The target is the barrier-to-autointegration factor-like protein of Cololabis saira.

Target sequence: MADDTKKHRAFVAELMWSKPVTALPGIGEKKLGKNLRTQGFTRASAVLGHFVQMGRDPEKFKKWLKDDIRAKIHQADLCTRALVEWCDAFL

Starting nanobody binder, numbered sequentially along its chain: QVQLVESGGGLVQAEGSLRLSCLVSGDISGAIAMGWYRQAPGKQREFVARIFPKGITEYADSVRGRFTISKDNSKKTLYLQMGSLQPEDTAVYYCRLESLYDYWGQGTQVTVSS

Predicted complex (target, then binder):
Amino acid sequence: MADDTKKHRAFVAELMWSKPVTALPGIGEKKLGKNLRTQGFTRASAVLGHFVQMGRDPEKFKKWLKDDIRAKIHQADLCTRALVEWCDAFL
Amino acid sequence: QVQLVESGGGLVQAEGSLRLSCLVSGDISGAIAMGWYRQAPGKQREFVARIFPKGITEYADSVRGRFTISKDNSKKTLYLQMGSLQPEDTAVYYCRLESLYDYWGQGTQVTVSS
């Protein structure tokens, strides 16, 4: 709860926006951060851009996180929820 | 794809004002944010200002209150109004469009003399 709120506020900040994918809620350095980088995603904003390009479809994006990035259901939910909330606020 | 062309840079005296423009062309349907960054000689490129599609803005602390970012969607143009300029604002200013892909302009030089 507090970690999600802190990461959420940090995600919308400029410093966090330019930071690596581990700035995304649910995305840690050891597994998912490495998997994202292996797929060519180095910036948190690039992952957000991918979500937007997928039509901002939460189920499509969660499936991609689980199937391709190997996120667990909870991790995919955390990340996707943050991106949906961000898009609702800023797009 | 997407092209960004900055203009409006130049030489200006301290306490002066300058307006930068960034003309955007190409498909911007995936854009998440647009912004301005700057790089002084020998320094890392740093964030200056960002604007989101809904119009929310963010500024670096060093320029807050002096610079204003804005956009005109009909002209596909991003602006940076710079006021109360100081020699420390001297840098090459870059326009950036953030999306799945990261697009940068070539930069425009701003020089503030004392």
């Amino acid at each position: 709860m507090a970690d999600d709120t802190k990461k959420h506020r940090a995600f919308v900040a400029e410093l966090m926006w330019s930071k690596p994918v581990t700035a995304l809620p649910g995305i840690g350095e050891k597994k998912l951060g490495k998997n994202l980088r292996t797929q060519g995603f180095t910036r948190a904003s690039a992952v957000l851009g991918h979500f937007v390009q997928m039509g901002r479809d939460p189920e499509k994006f969660k499936k991609w996180l689980k199937d391709d990035i190997r996120a667990k259901i909870h991790q995919a939910d955390l990340c996707t929820r943050a991106l949906v909330e961000w898009c609702d606020a800023f797009l | 794809q997407v092209q960004l062309v900055e203009s409006g840079g130049g030489l200006v005296q301290a306490e002066g004002s300058l307006r930068l423009s960034c003309l955007v062309s190409g498909d911007i349907s995936g854009a998440i944010a647009m912004g301005w960054y700057r790089q002084a000689p020998g320094k890392q490129r740093e964030f200056v200002a960002r604007i989101f599609p809904k119009g929310i803005t963010e500024y670096a602390d060093s320029v807050r209150g002096r610079f204003t970012i804005s956009k005109d969607n009909s002209k596909k143009t991003l602006y940076l109004q710079m006021g109360s300029l100081q020699p420390e604002d001297t840098a090459v200013y870059y326009c950036r469009l953030e999306s799945l892909y990261d697009y940068w302009g070539q930069g425009t030089q701003v020089t503030v003399s004392s």

Every structure and every change in binding described here is predicted by computation, not measured.

## Trial 1: positions 30 and 32

In the binder's CDR1 loop, Gly30 grazes target Val52, while Ile32 rests on target Trp17, Leu48, Gly49 and Trp86. Do Gly30Asn and Ile32Leu hurt binding?

Result: No, they are predicted to help, and both are kept. Asn30 settles against target Val52, and Leu32 trades Trp86 for Val52. Better coverage of this hydrophobic residue may explain the gain, though neither edit can be credited alone.

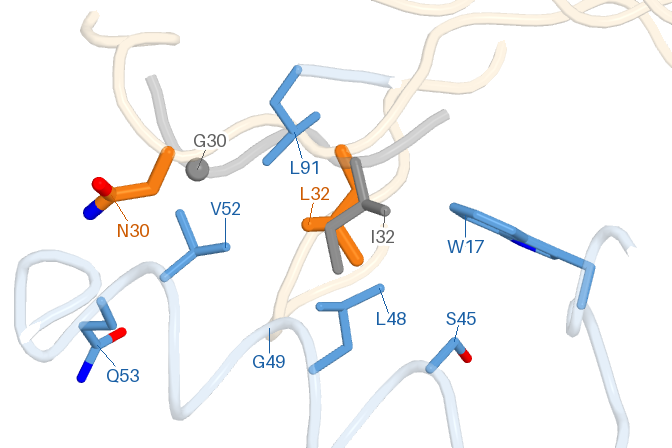
Gly30Asn and Ile32Leu near target Trp17, Leu48 and Val52, with old side chains gray, new ones orange and target residues blue. Dashes in these pictures mark polar contacts in a single prediction; the discussion ignores those that don't recur across predictions.

## Trial 2: positions 53 and 100

Binder Pro53, in CDR2, touches target Leu91, and binder Leu100, in CDR3, lies against target Gly49 and His50. How do Pro53Phe and Leu100Glu look?

Result: Poor; predicted binding deteriorates, and both are dropped. Phe53 still touches Leu91, and Glu100 adds target Phe41 and a hydrogen bond to His50, but binder Asn30 loses target Val52. Burying a charge may cost more than the bond repays.

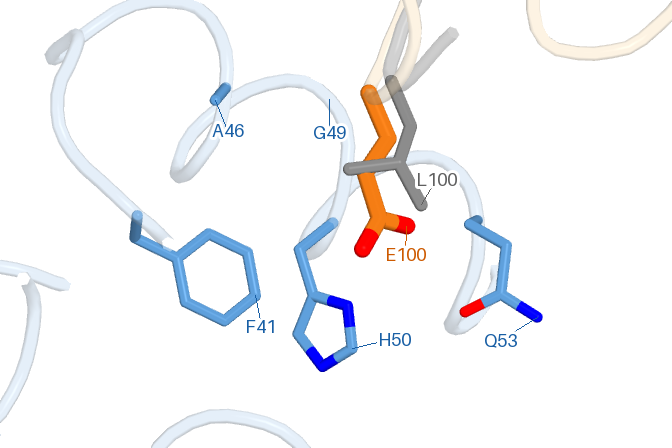
Leu100Glu beside target Phe41, Gly49 and His50.

## Trial 3: position 52

Binder Phe52, in CDR2, sits among target Leu15, Trp17, Trp86 and Phe90. Does Phe52Leu make the nanobody bind better?

Result: No, it is predicted to bind worse, so the edit is set aside. Leucine touches the same residues, but may fill this largely aromatic patch less fully.

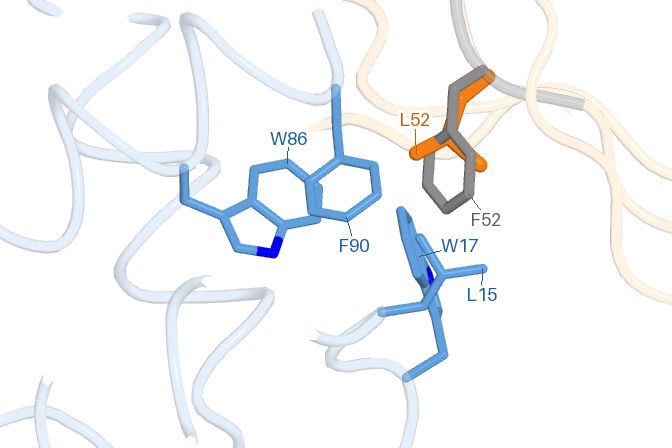
Phe52Leu among target Leu15, Trp17, Trp86 and Phe90.

## Trial 4: positions 52 and 100

Binder Phe52 still occupies that patch, and binder Leu100 covers target Gly49 and His50. Does Phe52Leu together with Leu100Tyr hurt binding?

Result: No, the pair helps in the prediction, and both edits carry forward. Leu52 keeps the same neighbors, while Tyr100 also reaches target Phe41 and Gln53. Binder Ile56 gains target Leu15, and binder Lys54 loses its backbone hydrogen bond to target Phe90. Since Phe52Leu alone is unfavorable, the gain probably comes from tyrosine, whose flat ring can lie over the helix at Gly49.

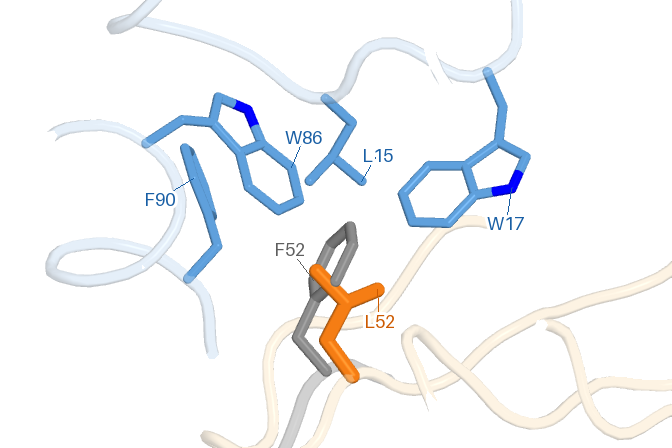
Phe52Leu with target Leu15, Trp17, Trp86 and Phe90.

## Trial 5: positions 32 and 52

Binder Leu32 contacts target Trp17, Leu48, Gly49 and Val52, and binder Leu52 occupies the aromatic patch. How do Leu32Val and Leu52Ala look?

Result: Very poor; computed binding falls steeply, and both leucines stay. Val32 touches only target Leu48 and Leu91, and Ala52 only Phe90. Despite new contacts elsewhere, the shorter side chains probably leave the hydrophobic center underfilled.

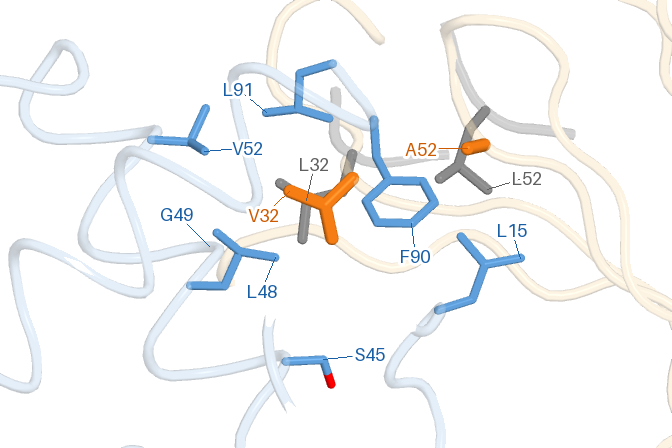
Leu32Val and Leu52Ala near target Leu48, Phe90 and Leu91.

## Trial 6: position 56

Binder Ile56, in CDR2, leans on target Leu15 and Phe90. Does Ile56Ser improve on the best design so far?

Result: Yes, predicted binding goes up, and the edit is kept. Ser56 touches only Phe90, but binder Lys54 regains its backbone hydrogen bond to that residue. A smaller side chain may let the loop seat more comfortably.

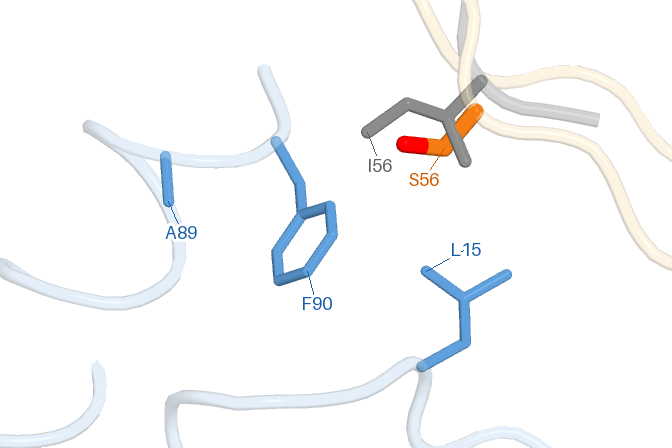
Ile56Ser beside target Leu15, Ala89 and Phe90.

## Trial 7: positions 52 and 54

Binder Leu52 sits in the aromatic patch. Binder Lys54 lies along target Phe90 and Leu91, hydrogen bonding to the backbones of Asp88 and Phe90. Do Leu52Asp and Lys54Gly hurt binding?

Result: Yes, severely in the prediction, and both are discarded. No reliable bound arrangement emerges. Aspartate likely suits the oily patch badly, and glycine removes lysine's side-chain contacts.

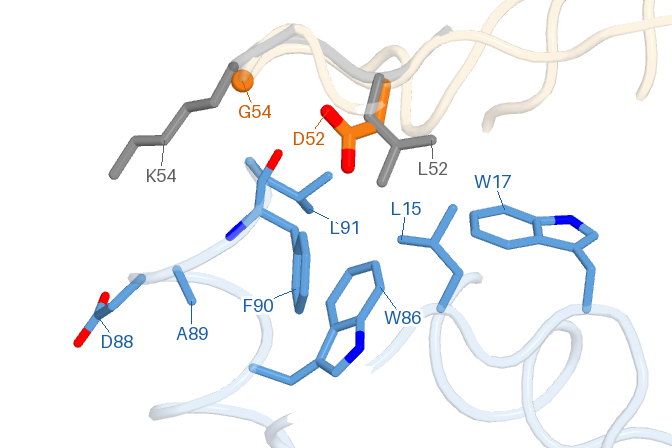
Leu52Asp and Lys54Gly laid onto the earlier design's pose, near target Trp86, Asp88 and Phe90.

## Trial 8: position 50

Binder Arg50, in CDR2, rests against target Trp17. How does Arg50Ser look?

Result: Very poor; modelled binding drops sharply, so arginine stays. Ser50 touches and hydrogen bonds to Trp17, while binder Glu98 gives up its bond to Trp17 for a salt bridge with target Arg43 and a hydrogen bond to Ser45. These apparently cannot replace arginine's long side chain, whose charged tip can pair favorably with an aromatic ring.

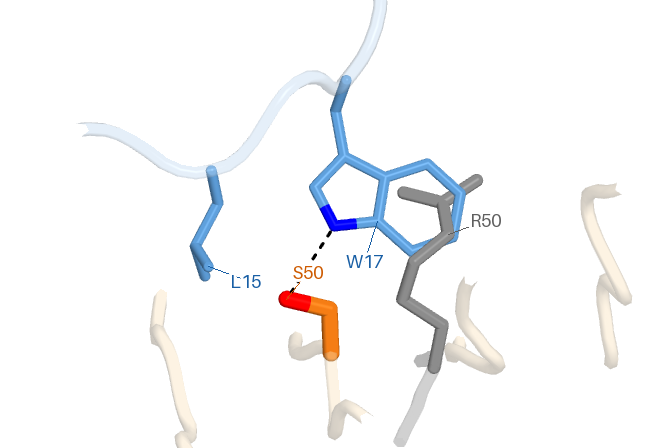
Arg50Ser beside target Leu15 and Trp17.

## Trial 9: positions 32 and 54

Binder Leu32 spans target Trp17, Leu48, Gly49 and Val52, and binder Lys54 holds target Asp88, Phe90 and Leu91. Do Leu32Val and Lys54Asp strengthen binding?

Result: No, predicted binding is far worse, and neither is kept. The binder's placement becomes uncertain. Valine may be too short, and aspartate may be repelled near target Asp88.

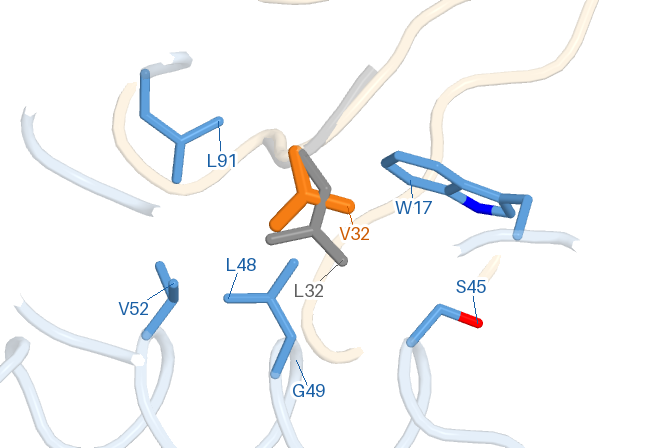
Leu32Val laid onto the earlier design's pose, near target Trp17, Leu48 and Val52.

## Trial 10: positions 52 and 53

Binder Leu52 nestles in the aromatic patch, and binder Pro53 meets target Leu91. Do Leu52Glu and Pro53Tyr hurt binding?

Result: Yes, the predicted loss is large, and both are dropped. The complex cannot be modelled with confidence. A charge in the patch is a plausible cause, as is losing proline's restraint on the loop.

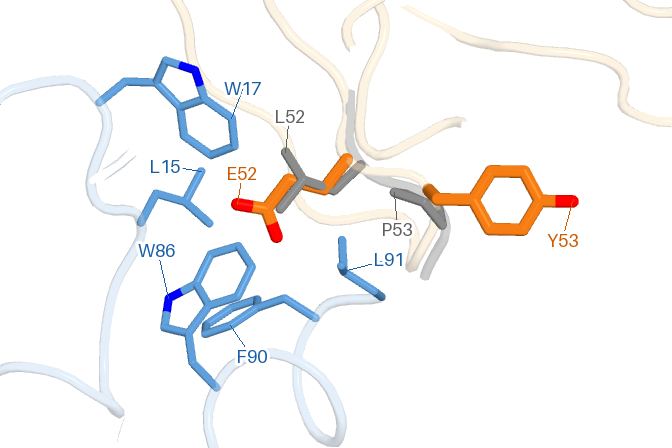
Leu52Glu and Pro53Tyr laid onto the earlier design's pose, near target Trp86, Phe90 and Leu91.

## Trial 11: positions 96 and 98

In CDR3, binder Arg96 sits near the like-charged target Arg43, and binder Glu98 touches and hydrogen bonds to target Trp17. How do Arg96Gln and Glu98Val look?

Result: Very poor; expected binding is much weaker, and neither stays. Gln96 makes no lasting target contact, and Val98 touches Trp17 without bonding to it. Losing that bond may outweigh any relief from repulsion.

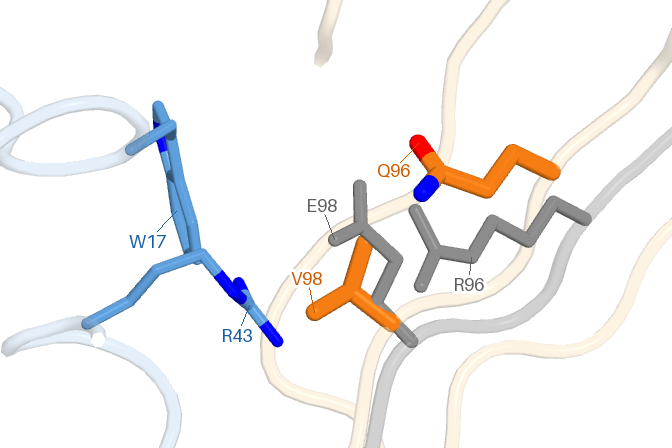
Arg96Gln and Glu98Val near target Trp17 and Arg43.

## Trial 12: positions 50 and 96

Binder Arg50 leans on target Trp17, and binder Arg96 lies close to target Arg43. Do Arg50Leu and Arg96Pro give better binding?

Result: No, computed binding is far worse, and both arginines remain. No dependable pose appears. Leucine lacks arginine's reach and charge, and proline may distort the strand entering CDR3.

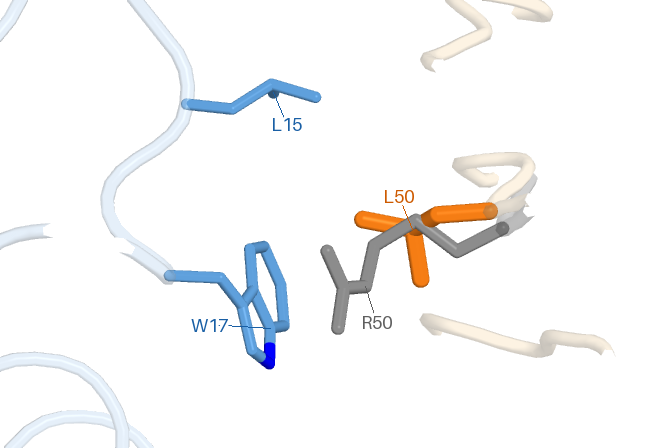
Arg50Leu laid onto the earlier design's pose, beside target Leu15 and Trp17.

## Trial 13: positions 32 and 52

Binder Leu32 and Leu52 both touch target Trp17, the first also meeting Leu48 and the second Trp86. Do Leu32Phe and Leu52Met hurt binding?

Result: Yes, heavily in the model, so both are discarded. The binding geometry is unresolved. Both replacements are hydrophobic, which suggests that shape matters too; phenylalanine may crowd the target helix.

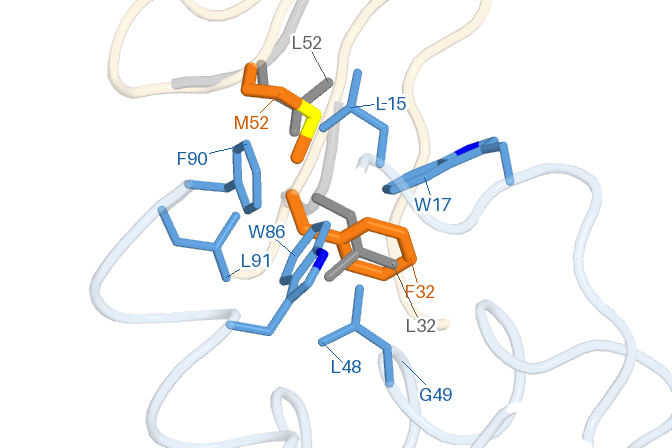
Leu32Phe and Leu52Met near target Trp17, Leu48 and Trp86.

## Trial 14: positions 52 and 53

Binder Leu52 contacts target Leu15, Trp17, Trp86 and Phe90, next to binder Pro53 on target Leu91. How do Leu52Trp and Pro53Ala look?

Result: Very poor; predicted binding declines greatly, and neither carries forward. The binder finds no convincing position. Tryptophan may overfill the patch, or alanine may loosen the loop.

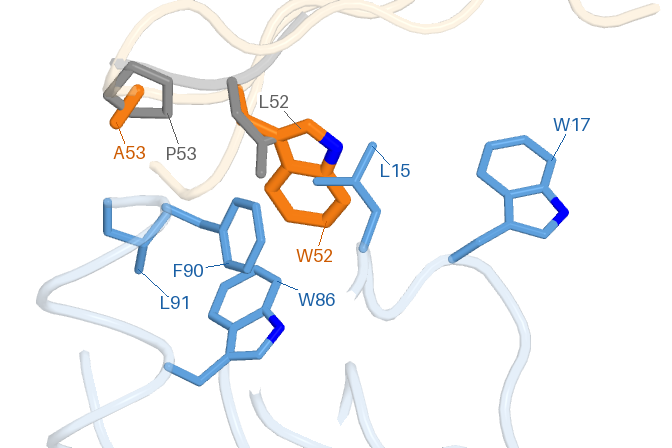
Leu52Trp and Pro53Ala near target Trp17, Phe90 and Leu91.

## Trial 15: positions 50 and 98

Binder Arg50 and Glu98 both touch target Trp17, the glutamate also through a hydrogen bond. Do Arg50Pro and Glu98Tyr make binding better?

Result: No, it is predicted to be much worse, and both are dropped. No trustworthy complex emerges. Changing both partners of Trp17 may undo that anchor, and proline fits poorly within a strand.

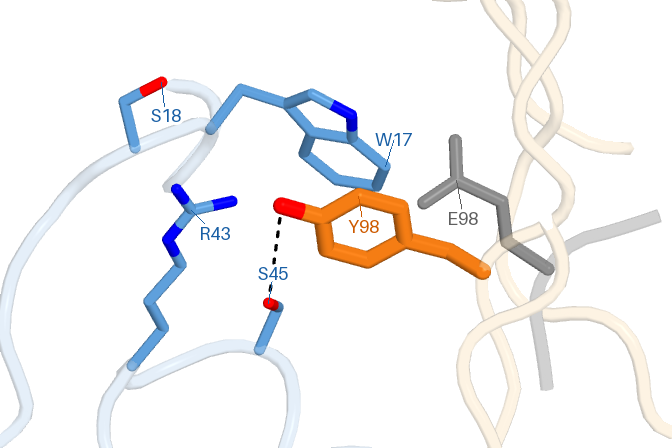
Glu98Tyr near target Trp17, Arg43 and Ser45.

## Trial 16: positions 52 and 101

Binder Leu52 lies in the aromatic patch, while binder Tyr101, in CDR3, only brushes target Gln53. Do Leu52Ala and Tyr101Arg hurt binding?

Result: Yes, by a wide predicted margin, and neither is kept. The pose is uncertain. Alanine probably leaves a gap, as suspected in trial 5, though the arginine may contribute.

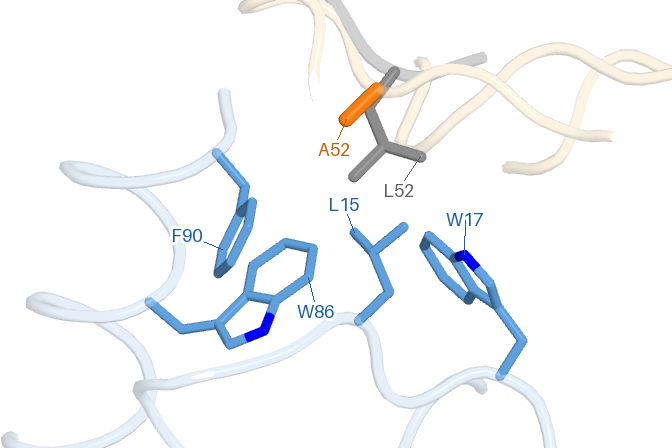
Leu52Ala among target Leu15, Trp17, Trp86 and Phe90.

## Trial 17: position 100

Binder Tyr100 covers target Gly49, His50 and Gln53. How does Tyr100Lys look?

Result: Very poor; modelled binding weakens greatly, so tyrosine stays. Lys100 keeps Gly49, touches target Phe41 and hydrogen bonds to His50, but loses Gln53. As with glutamate in trial 2, a charged chain seems to suit this surface less than a broad, neutral side chain.

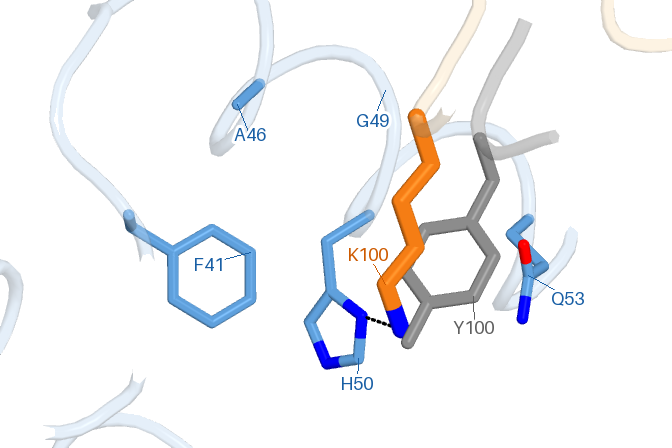
Tyr100Lys beside target Phe41, Gly49, His50 and Gln53.

## Trial 18: positions 30 and 50

Binder Asn30 touches target Val52 and, in the best design so far, hydrogen bonds to Gln53. Binder Arg50 rests on target Trp17. Do Asn30Tyr and Arg50Tyr improve binding?

Result: No, predicted binding is far worse, and both are discarded. Tyr30 touches Val52 and Gln53 without the bond, and Tyr50 meets target Leu15 and Trp17. Binder Leu32 loses target Trp17, Gly49 and Val52, suggesting that the rings displace the central packing.

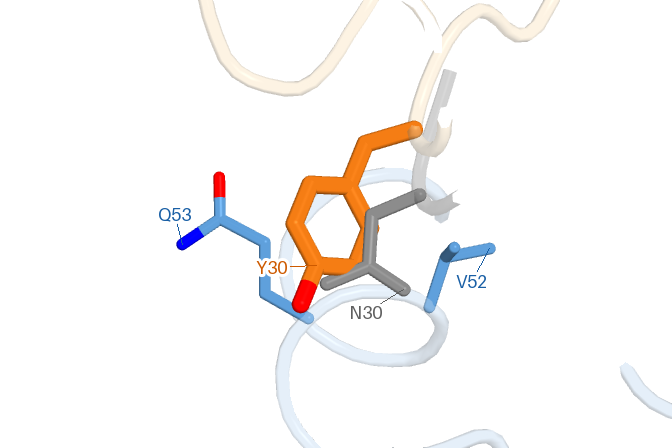
Asn30Tyr beside target Val52 and Gln53.

## Trial 19: positions 53 and 58

Binder Pro53 touches target Leu91, and binder Glu58, also in CDR2, touches target Leu15. Do Pro53Arg and Glu58Asn hurt binding?

Result: Yes, the computed loss is large, and neither is kept. Both contacts persist, but Arg53 comes close to target Arg56. Repulsion is a likely contributor, perhaps with added loop flexibility.

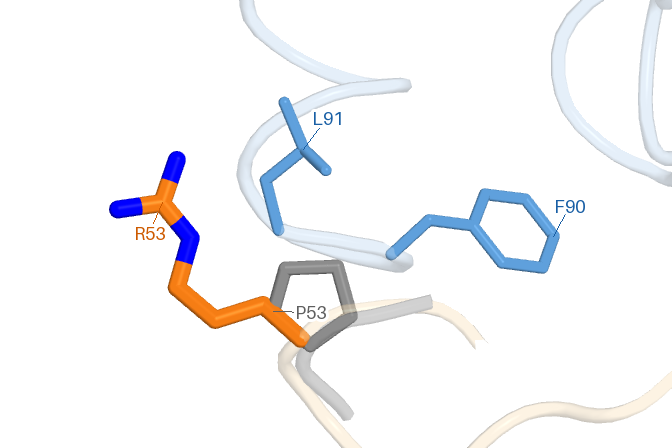
Pro53Arg near target Phe90 and Leu91.

## The final design

The best design overall comes from trial 6 and carries Gly30Asn, Ile32Leu, Phe52Leu, Ile56Ser and Leu100Tyr. It is predicted to bind far better than the start, with a confidently modelled interface.

Final sequence: QVQLVESGGGLVQAEGSLRLSCLVSGDISNALAMGWYRQAPGKQREFVARILPKGSTEYADSVRGRFTISKDNSKKTLYLQMGSLQPEDTAVYYCRLESYYDYWGQGTQVTVSS

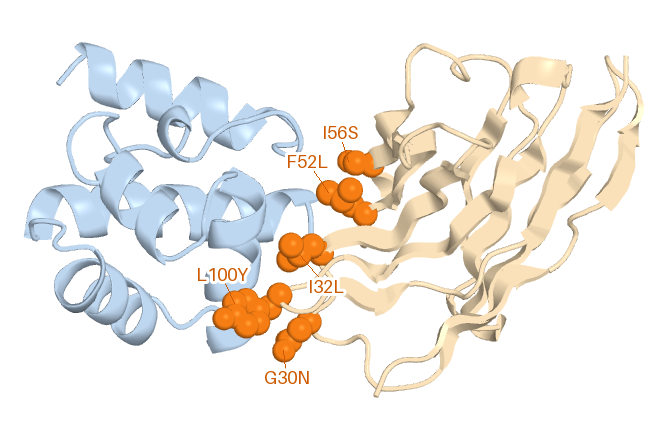
The whole final complex, with the target pale blue, the binder pale orange and side chains that differ from the start as orange spheres.

## What this target wants

The predictions favor well-fitted hydrophobic side chains at the center: binder Leu32 against target Trp17, Leu48, Gly49 and Val52, and binder Leu52 against target Leu15, Trp17, Trp86 and Phe90. Phenylalanine also suits position 52, outdoing leucine in their only direct comparison.

Around that center, they favor binder Arg50 and Glu98 at target Trp17, the neutral ring of Tyr100 over target Gly49, His50 and Gln53, and the polar Asn30 by target Val52 and Gln53. At the target's C-terminal end, they favor binder Pro53, Lys54 with its hydrogen bonds to the target backbone, and a small serine at 56.

They disfavor shrinking or substantially enlarging the central leucines, placing charge at binder positions 52 or 100, and replacing Arg50 or Pro53, although much of this evidence comes from paired edits. An extra hydrogen bond or salt bridge alone does not ensure better predicted binding.